# A nanobody against CyaY, edit by edit

A tryptophan on a beta strand marked the site, between a patch of small aliphatic side chains and a stretch of polar and charged ones. It belonged to the target, the iron-sulfur cluster assembly protein CyaY from Sutterellaceae.

Target sequence: MTETEFLEASEALMQQVENAVDAAELDVECDRTGNVLTIEADSGEQIVINRHTPTQQMWLATRKGGLHFENSDGKWRNTRDGTTFESALQAALNFVCEEDVSFSLD

Starting nanobody: QVQLVESGGGLVQPGGSLRLSCAASGFTSDKWFSYWVRQAPGKGPEWLSHMMDDGWDVKYTDSVKGRFTISRDNAKNTLYLQMNSLKPDDTAVYYCVAGLLLKPGKEYWGQGTQVTVSS

This is the structural model for those sequences.
């Protein structure tokens, strides 16, 4: 993947996440600064999504740790186990919101 | 508050080995990520390798793959770079860089350690 392709795909993912979080009307604050997107729940727990250009990865972190995602044919998958970014984000949202929340990237 | 201190650089002959260390402090109990960068004379910085907070998902740039090995001792908060089969083209200042997983917009840099590969 070229750097330009990575920057375009990662930007699309970050915008998709921002839009989906807003549409879900969850009790969270979503804020973007450059390569970092932060989702903060009322508890103060955070999900931090980071675009990491040197490795061409998207990172997703909570206080439990970090997950890395690489793009293959338009899909973002965890580098360790192949889990989709959407599935990981859903799990992260359930964690920080302390309940199963209704959420979809599409 | 956060400090990174590199050591282990020096002069070595082609084909030789060096082990660089990066002692990290001030991260407390936060999870952090790390990587190594080098800057050769007259060139821009080159990312070499990256390691996640748990030491599992390791990546290398092609020019060092198979020759360099990154490792981490979480009990000592220390990152290592084992450099084998060194070449004159590996001559550079080597930097350790780290950041917090939940605050990745700020990266911390060490002062650098000089590695010189010369016959």
């Amino acid at each position: 993947m070229t750097e330009t392709e990575f920057l375009e795909a990662s930007e699309a993912l970050m915008q998709q996440v921002e839009n989906a979080v807003d549409a879900a009307e969850l009790d969270v604050e979503c804020d973007r600064t450059g390569n970092v997107l932060t989702i903060e729940a009322d508890s103060g727990e955070q999900i931090v999504i980071n675009r990491h250009t040197p490795t061409q990865q998207m990172w997703l972190a909570t206080r439990k740790g970090g997950l890395h995602f690489e793009n293959s044919d338009g899909k973002w998958r965890n580098t360790r186990d192949g889990t989709t970014f959407e599935s990981a984000l859903q799990a992260a949202l359930n964690f920080v919101c302390e309940e199963d929340v209704s959420f979809s990237l599409d | 508050q956060v400090q990174l201190v590199e050591s282990g650089g020096g002069l070595v002959q082609p084909g030789g080995s060096l082990r660089l260390s990066c002692a990290a402090s001030g991260f407390t109990s936060d999870k952090w990520f790390s990587y190594w960068v080098r800057q050769a004379p007259g060139k821009g910085p080159e990312w070499l390798s990256h390691m996640m907070d748990d030491g599992w998902d390791v990546k290398y740039t092609d020019s060092v793959k198979g020759r360099f090995t990154i490792s981490r001792d979480n009990a000592k908060n220390t990152l290592y770079l084992q450099m084998n089969s060194l070449k004159p083209d590996d001559t550079a200042v080597y930097y350790c860089v780290a950041g917090l997983l939940l605050k990745p917009g700020k990266e911390y840099w060490g002062q650098g350690t000089q590695v010189t590969v010369s016959s």

None of these binders was made or assayed; structures and binding effects alike were computed. Numbering is sequential along each chain, not by an antibody scheme. Every step modified the best design so far and was compared with it.

## Step 1: p.Met52Asn

The binder's Met52, in CDR2, lay against target Gly66 and His68. With p.Met52Asn, the binder was predicted to hold the target about as firmly, and methionine stayed. Asparagine kept His68 but lost Gly66, while binder Leu101 gained target Ala61 and Gly66, perhaps compensating.

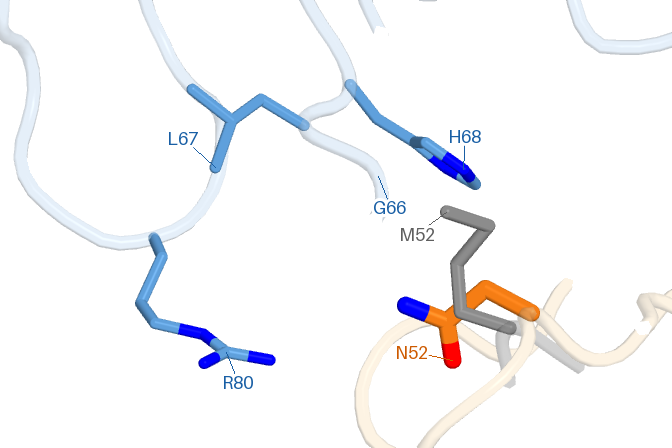
The p.Met52Asn edit near target Gly66 and His68, with the old side chain gray, the new one orange and target residues blue. Dashes in these pictures mark polar contacts in a single prediction; only those that persist from model to model count as bonds in the text.

## Step 2: p.Phe33Trp, p.Asp57Ser, p.Lys59His

Binder Phe33 (CDR1) rested on target Trp59. In CDR2, Asp57 hydrogen-bonded to target His68 and Thr79, while Lys59 bonded to the target's Thr55 backbone and formed a salt bridge with its Glu70. Binding-wise, the variant was predicted to be impaired and was dropped. The new tryptophan still met target Trp59, but those polar bonds disappeared, a plausible cost.

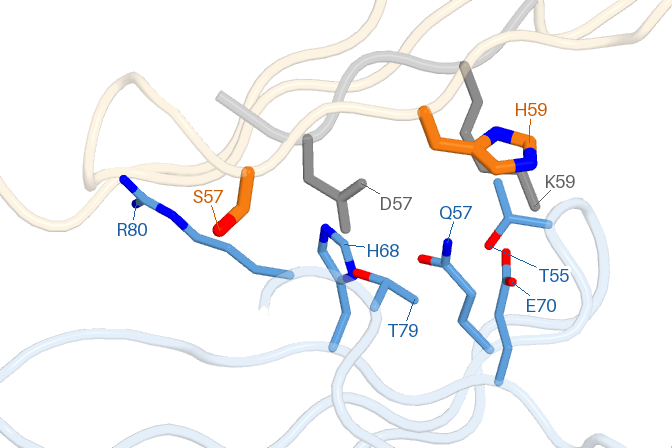
Edits p.Lys59His and p.Asp57Ser near target Thr55, His68, Glu70 and Thr79.

## Step 3: p.Asp53Lys, p.Leu102Ile, p.Pro104Val

Binder Asp53 (CDR2) grazed target Gly65 and Gly66. In CDR3, Leu102 contacted target Val48, Ala61, Thr62 and Arg63, and Pro104 covered target Val36, Val48 and Asn50. I'd call this trio a heavy loser for predicted binding, and it was discarded. No reliable complex emerged, and no single edit could be blamed.

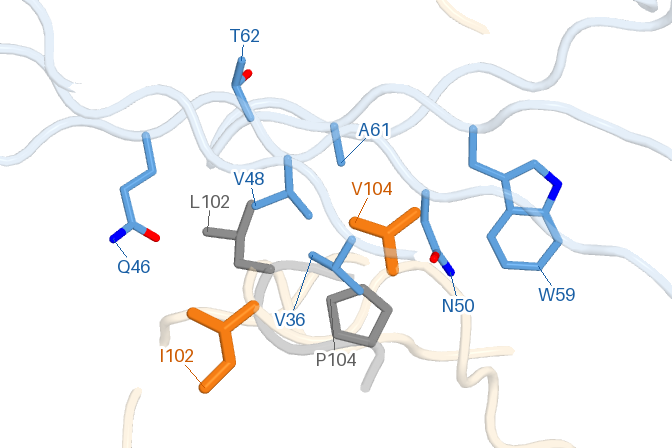
Edits p.Pro104Val and p.Leu102Ile near target Val36, Val48, Asn50 and Ala61.

## Step 4: p.Leu102Val

This edit alone altered the binder leucine lying on target Val48 and Ala61. The modelled binder appeared to bind far less tightly, so leucine stayed. Its placement became uncertain; valine, shorter and branched near the backbone, probably could not fill that patch.

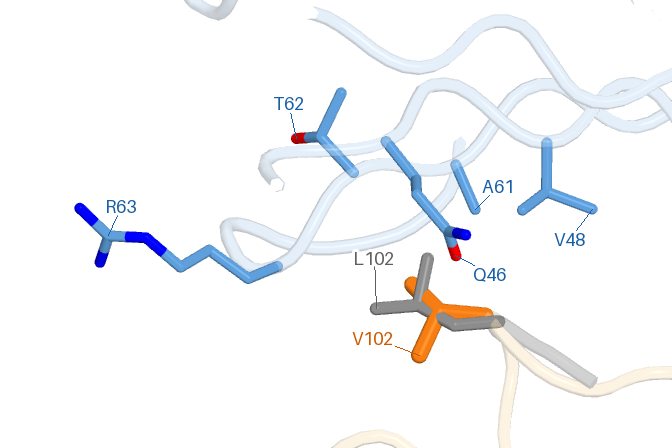
The p.Leu102Val edit near target Val48, Ala61, Thr62 and Arg63.

## Step 5: p.Pro104Gly

Binder Pro104 sat over target Val36, Val48 and Asn50. With p.Pro104Gly, the binder was predicted to hold the target much less firmly, and proline remained. No dependable docking was found. Glycine likely sacrificed both the ring's nonpolar surface and its stiffening of CDR3.

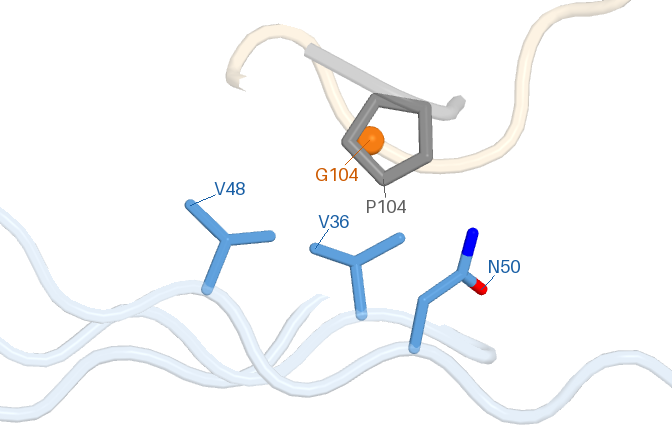
The p.Pro104Gly edit near target Val36, Val48 and Asn50.

## Step 6: p.Gly105Tyr

Binder Gly105, in CDR3, only brushed target Val36. Binding-wise, the p.Gly105Tyr variant was essentially unchanged in the prediction and was not adopted. Tyrosine made equally faint contact, suggesting room at the interface's edge but little to gain.

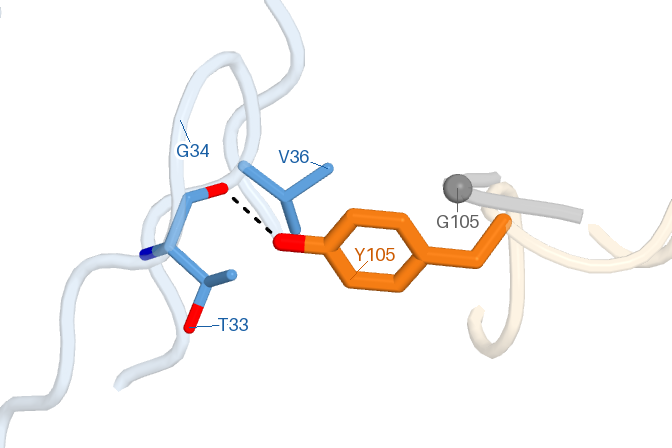
The p.Gly105Tyr edit near target Thr33, Gly34 and Val36.

## Step 7: p.Met52Ser, p.Leu101Tyr, p.Leu102Tyr

Binder Met52 touched target Gly66 and His68, Leu101 (CDR3) touched target Gly65, and Leu102 occupied the target's Val48 patch. I'd call the combination a severe loser for predicted binding, and it was rejected. The complex could not be modelled with confidence. Adjacent tyrosines may have crowded the surface or buried an unpaired hydroxyl, though the serine could also have contributed.

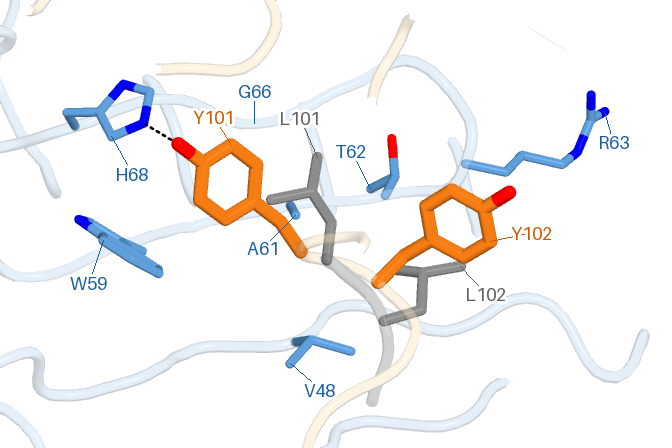
Edits p.Leu102Tyr and p.Leu101Tyr near target Val48, Trp59, Ala61 and Gly66.

## Step 8: p.Tyr35Asn

Binder Tyr35, in CDR1, skimmed target His52. With p.Tyr35Asn, the modelled binder appeared to bind more tightly and became the best design so far. Asparagine made no persistent target contact, so the contacts did not explain the gain.

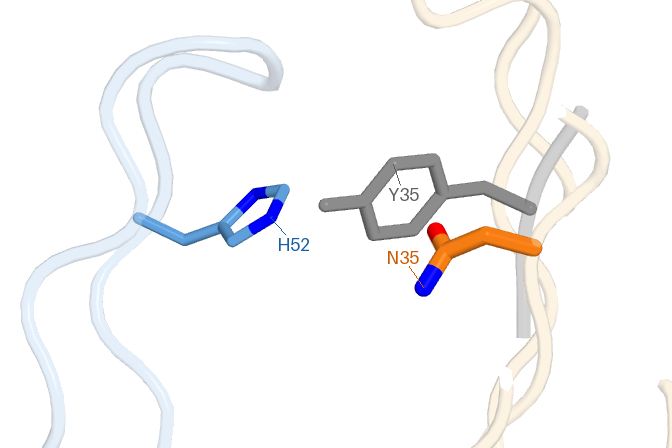
The p.Tyr35Asn edit near target His52.

## Step 9: p.Asp57Tyr

Binder Asp57 now hydrogen-bonded to target Gln57, His68 and Thr79. With p.Asp57Tyr, the binder was predicted to hold the target less firmly, so aspartate stayed. Tyrosine bonded to target Gln57 and Glu70 but merely leaned on His68 and Thr79. As with serine earlier, the bonds to those last two vanished, suggesting that a compact carboxylate suited this spot.

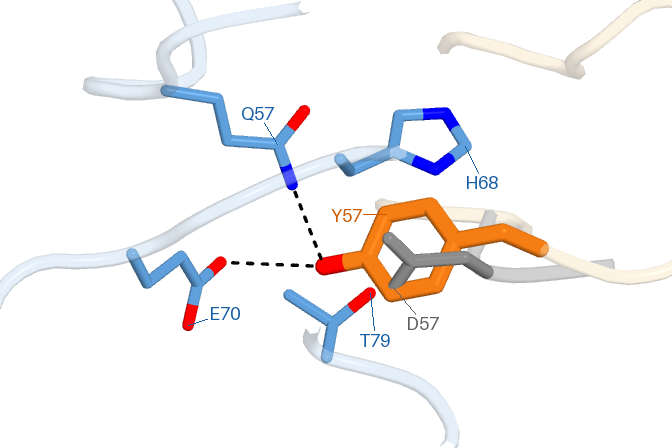
The p.Asp57Tyr edit near target Gln57, His68, Glu70 and Thr79.

## Step 10: p.Trp56Asp

Binder Trp56, in CDR2, lay against target Arg80. Binding-wise, the p.Trp56Asp variant was predicted to be improved and was carried forward. Aspartate hardly reached the arginine, while binder Leu101 gained target Gly66. A negative charge near Arg80 may have helped, although this aspartate formed no salt bridge here.

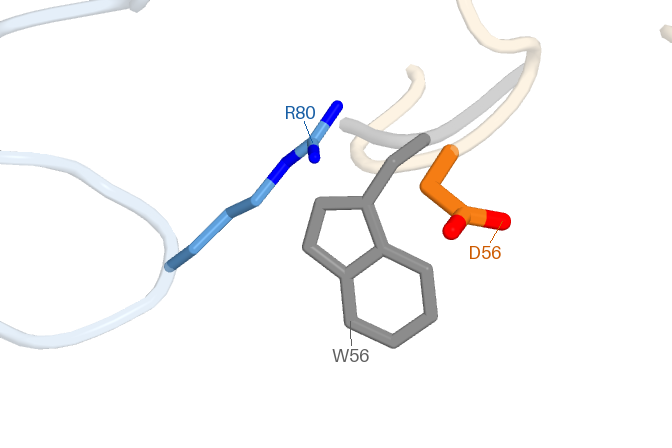
The p.Trp56Asp edit near target Arg80.

## Step 11: p.Asn35Tyr, p.His50Leu, p.Leu102Phe

Binder Asn35 had no lasting contact. Binder His50 (CDR2) touched target Thr55 and Trp59 and hydrogen-bonded to His68, while Leu102 still occupied the target's Val48 patch. I'd call this set a winner for predicted binding, and all three edits were kept.

The restored Tyr35 met target His52 and Pro54, Leu50 lay against target Trp59 and His68, and Phe102 added target Gln46 to leucine's contacts. Binder Glu107 gained a hydrogen bond to target His52, while binder Lys31 lost its contacts. Fuller nonpolar packing was a likely reason, but no edit could take sole credit.

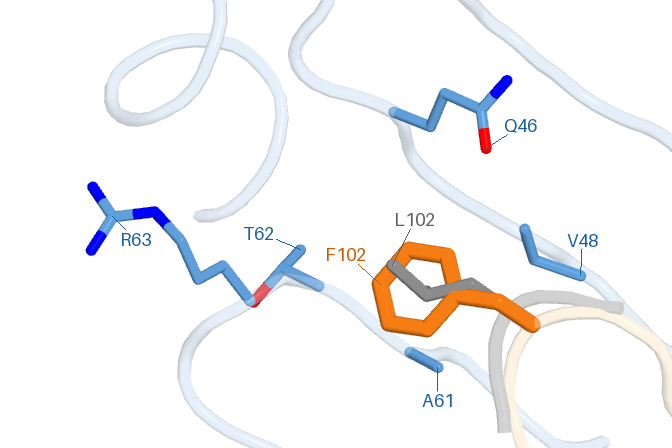
The p.Leu102Phe edit near target Gln46, Val48, Ala61, Thr62 and Arg63.

## Step 12: p.Phe33Tyr, p.Leu101Glu, p.Phe102Leu

Binder Phe33 touched target Trp59, Leu101 touched target Ala61 and Gly66, and Phe102 spanned the patch from target Gln46 to Arg63. With these edits, the modelled binder appeared to bind far less tightly and was set aside. Tyr33 retained target Trp59, but Leu102 lost target Gln46 and Arg63. Glu101 bonded to the target's Gly66 backbone, while binder Asp53 lost its own bond there. Thinner nonpolar coverage probably outweighed a new salt bridge between binder Asp56 and target Arg80.

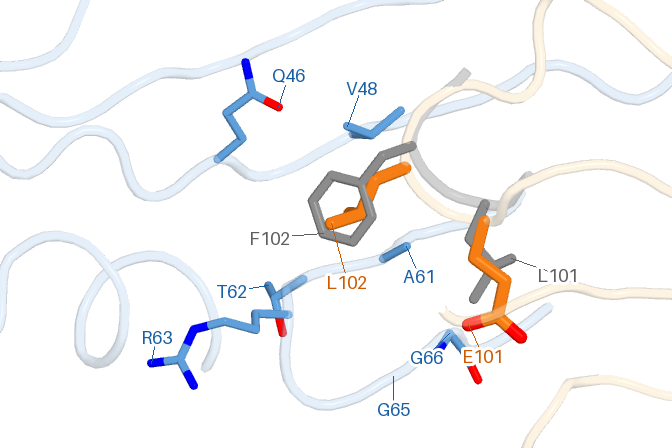
Edits p.Phe102Leu and p.Leu101Glu near target Gln46, Ala61, Arg63 and Gly66.

## Step 13: p.Leu50Ser, p.Lys59His, p.Gly105Phe

Binder Leu50 contacted target Trp59 and His68. Binder Lys59 by now only skirted target Glu70 and nearby residues, and Gly105 brushed target Val36. With this trio, the binder was predicted to hold the target much less firmly, and none was kept. Ser50 bonded to target His68, His59 bonded to target Glu70, and Phe105 reached target Thr33 and Val36. Possibly more costly, position 50 left target Trp59, and binder Asp54 lost a salt bridge to target Arg80.

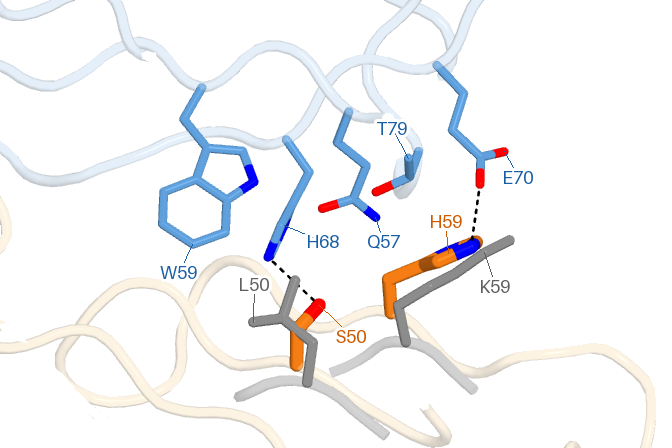
Edits p.Lys59His and p.Leu50Ser near target Trp59, His68, Glu70 and Thr79.

## Step 14: p.Tyr35His

Binder Tyr35 rested against target His52 and Pro54. Binding-wise, the p.Tyr35His variant was predicted to be badly impaired, so tyrosine stayed. No trustworthy arrangement emerged. Since asparagine had helped earlier, this position's needs probably depended on its surroundings, perhaps on binder residue 50.

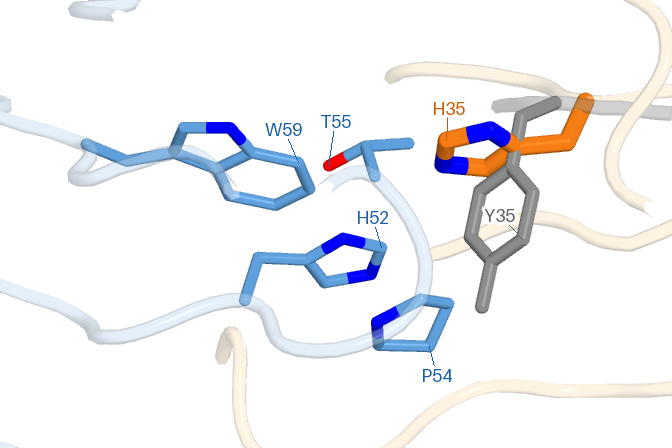
The p.Tyr35His edit near target His52, Pro54, Thr55 and Trp59.

## Step 15: p.Leu50His, p.Asp56Ser, p.Phe102Leu

Binder Leu50 touched target Trp59 and His68, Asp56 grazed target Arg80, and Phe102 covered the target's Val48 patch. I'd call these edits a big loser for predicted binding, and they were dropped. Ser56 hydrogen-bonded to target Arg80, but His50 traded target His68 for Thr55, and Leu102 lost target Gln46. Binder Tyr35 also left target His52 and Pro54, consistent with positions 35, 50 and 102 working together.

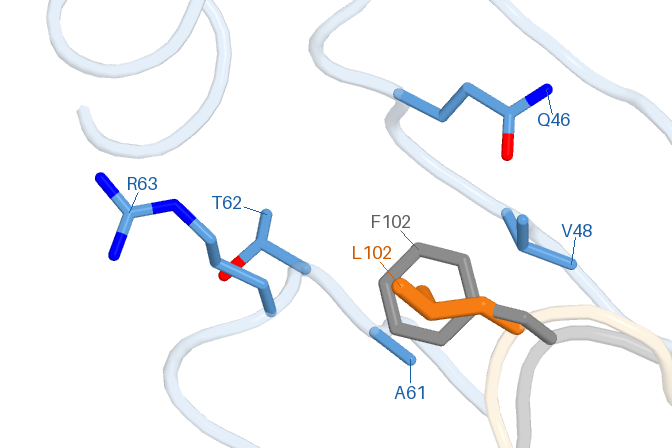
The p.Phe102Leu edit near target Gln46, Val48, Ala61 and Arg63.

## Step 16: p.Phe33Asn

Binder Phe33 lay against target Trp59. With p.Phe33Asn, the modelled binder appeared to bind far less tightly, and phenylalanine remained. The binder could no longer be placed reliably. Tryptophan and tyrosine had both preserved this contact, suggesting that it needed an aromatic ring.

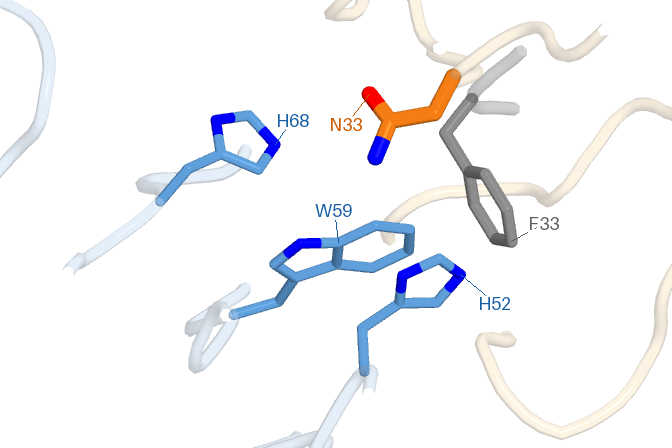
The p.Phe33Asn edit near target His52, Trp59 and His68.

## Step 17: p.Asp53Pro

Binder Asp53 touched target Gly65 and hydrogen-bonded to the Gly66 backbone. With p.Asp53Pro, the binder was predicted to hold the target less firmly, so aspartate stayed. Proline made no stable contact, and the salt bridge from binder Asp54 to target Arg80 vanished, perhaps because CDR2 changed shape.

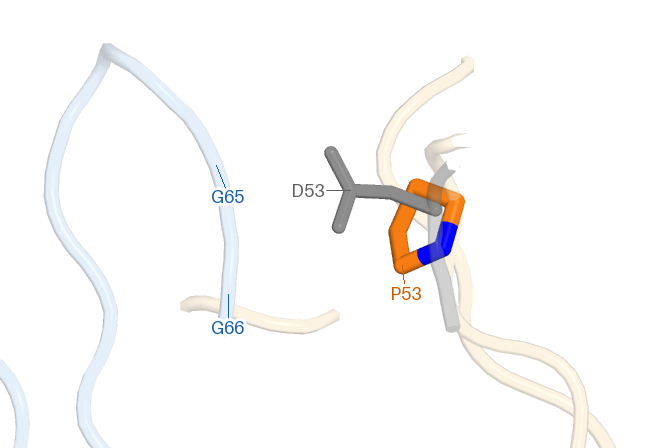
The p.Asp53Pro edit near target Gly65 and Gly66.

## The resulting design

The best design overall came from step 11 and differed from the start by p.His50Leu, p.Trp56Asp and p.Leu102Phe. It was predicted to bind far better than the start, with a confidently modelled interface.

Final nanobody: QVQLVESGGGLVQPGGSLRLSCAASGFTSDKWFSYWVRQAPGKGPEWLSLMMDDGDDVKYTDSVKGRFTISRDNAKNTLYLQMNSLKPDDTAVYYCVAGLLFKPGKEYWGQGTQVTVSS

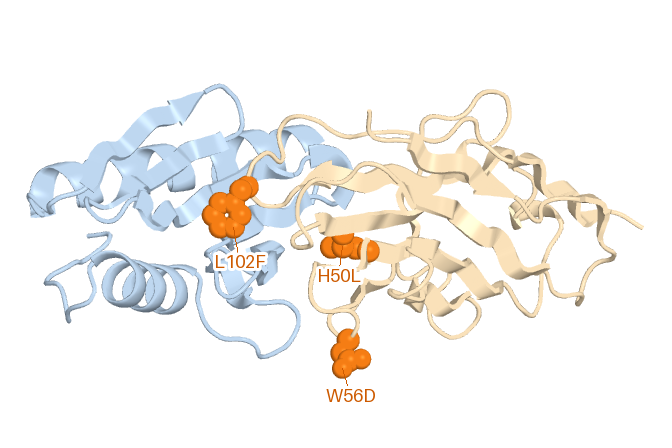
The final complex, with the target pale blue, the binder pale orange and side chains differing from the start as orange spheres.

## What this target wants

The predictions favored nonpolar cover for target Trp59, from an aromatic at binder position 33 beside Leu50 and Met52. In CDR3 they favored Leu101 on target Ala61 and Gly66, a large hydrophobic residue at 102 over target Val48 and Ala61, and Pro104 over target Val36. Phe102 and Leu50 fared best together with Tyr35, which met target His52 and Pro54.

Around that core they favored an acidic CDR2: Asp53 for the target's Gly66 backbone, Asp54 and Asp56 near target Arg80, and Asp57 for target His68.

They disfavored shrinking binder positions 33, 102 or 104, proline at 53, tyrosine at 57 and, in the final setting, histidine at 35. Variants that gained polar bonds while giving up nonpolar packing were repeatedly predicted to bind worse.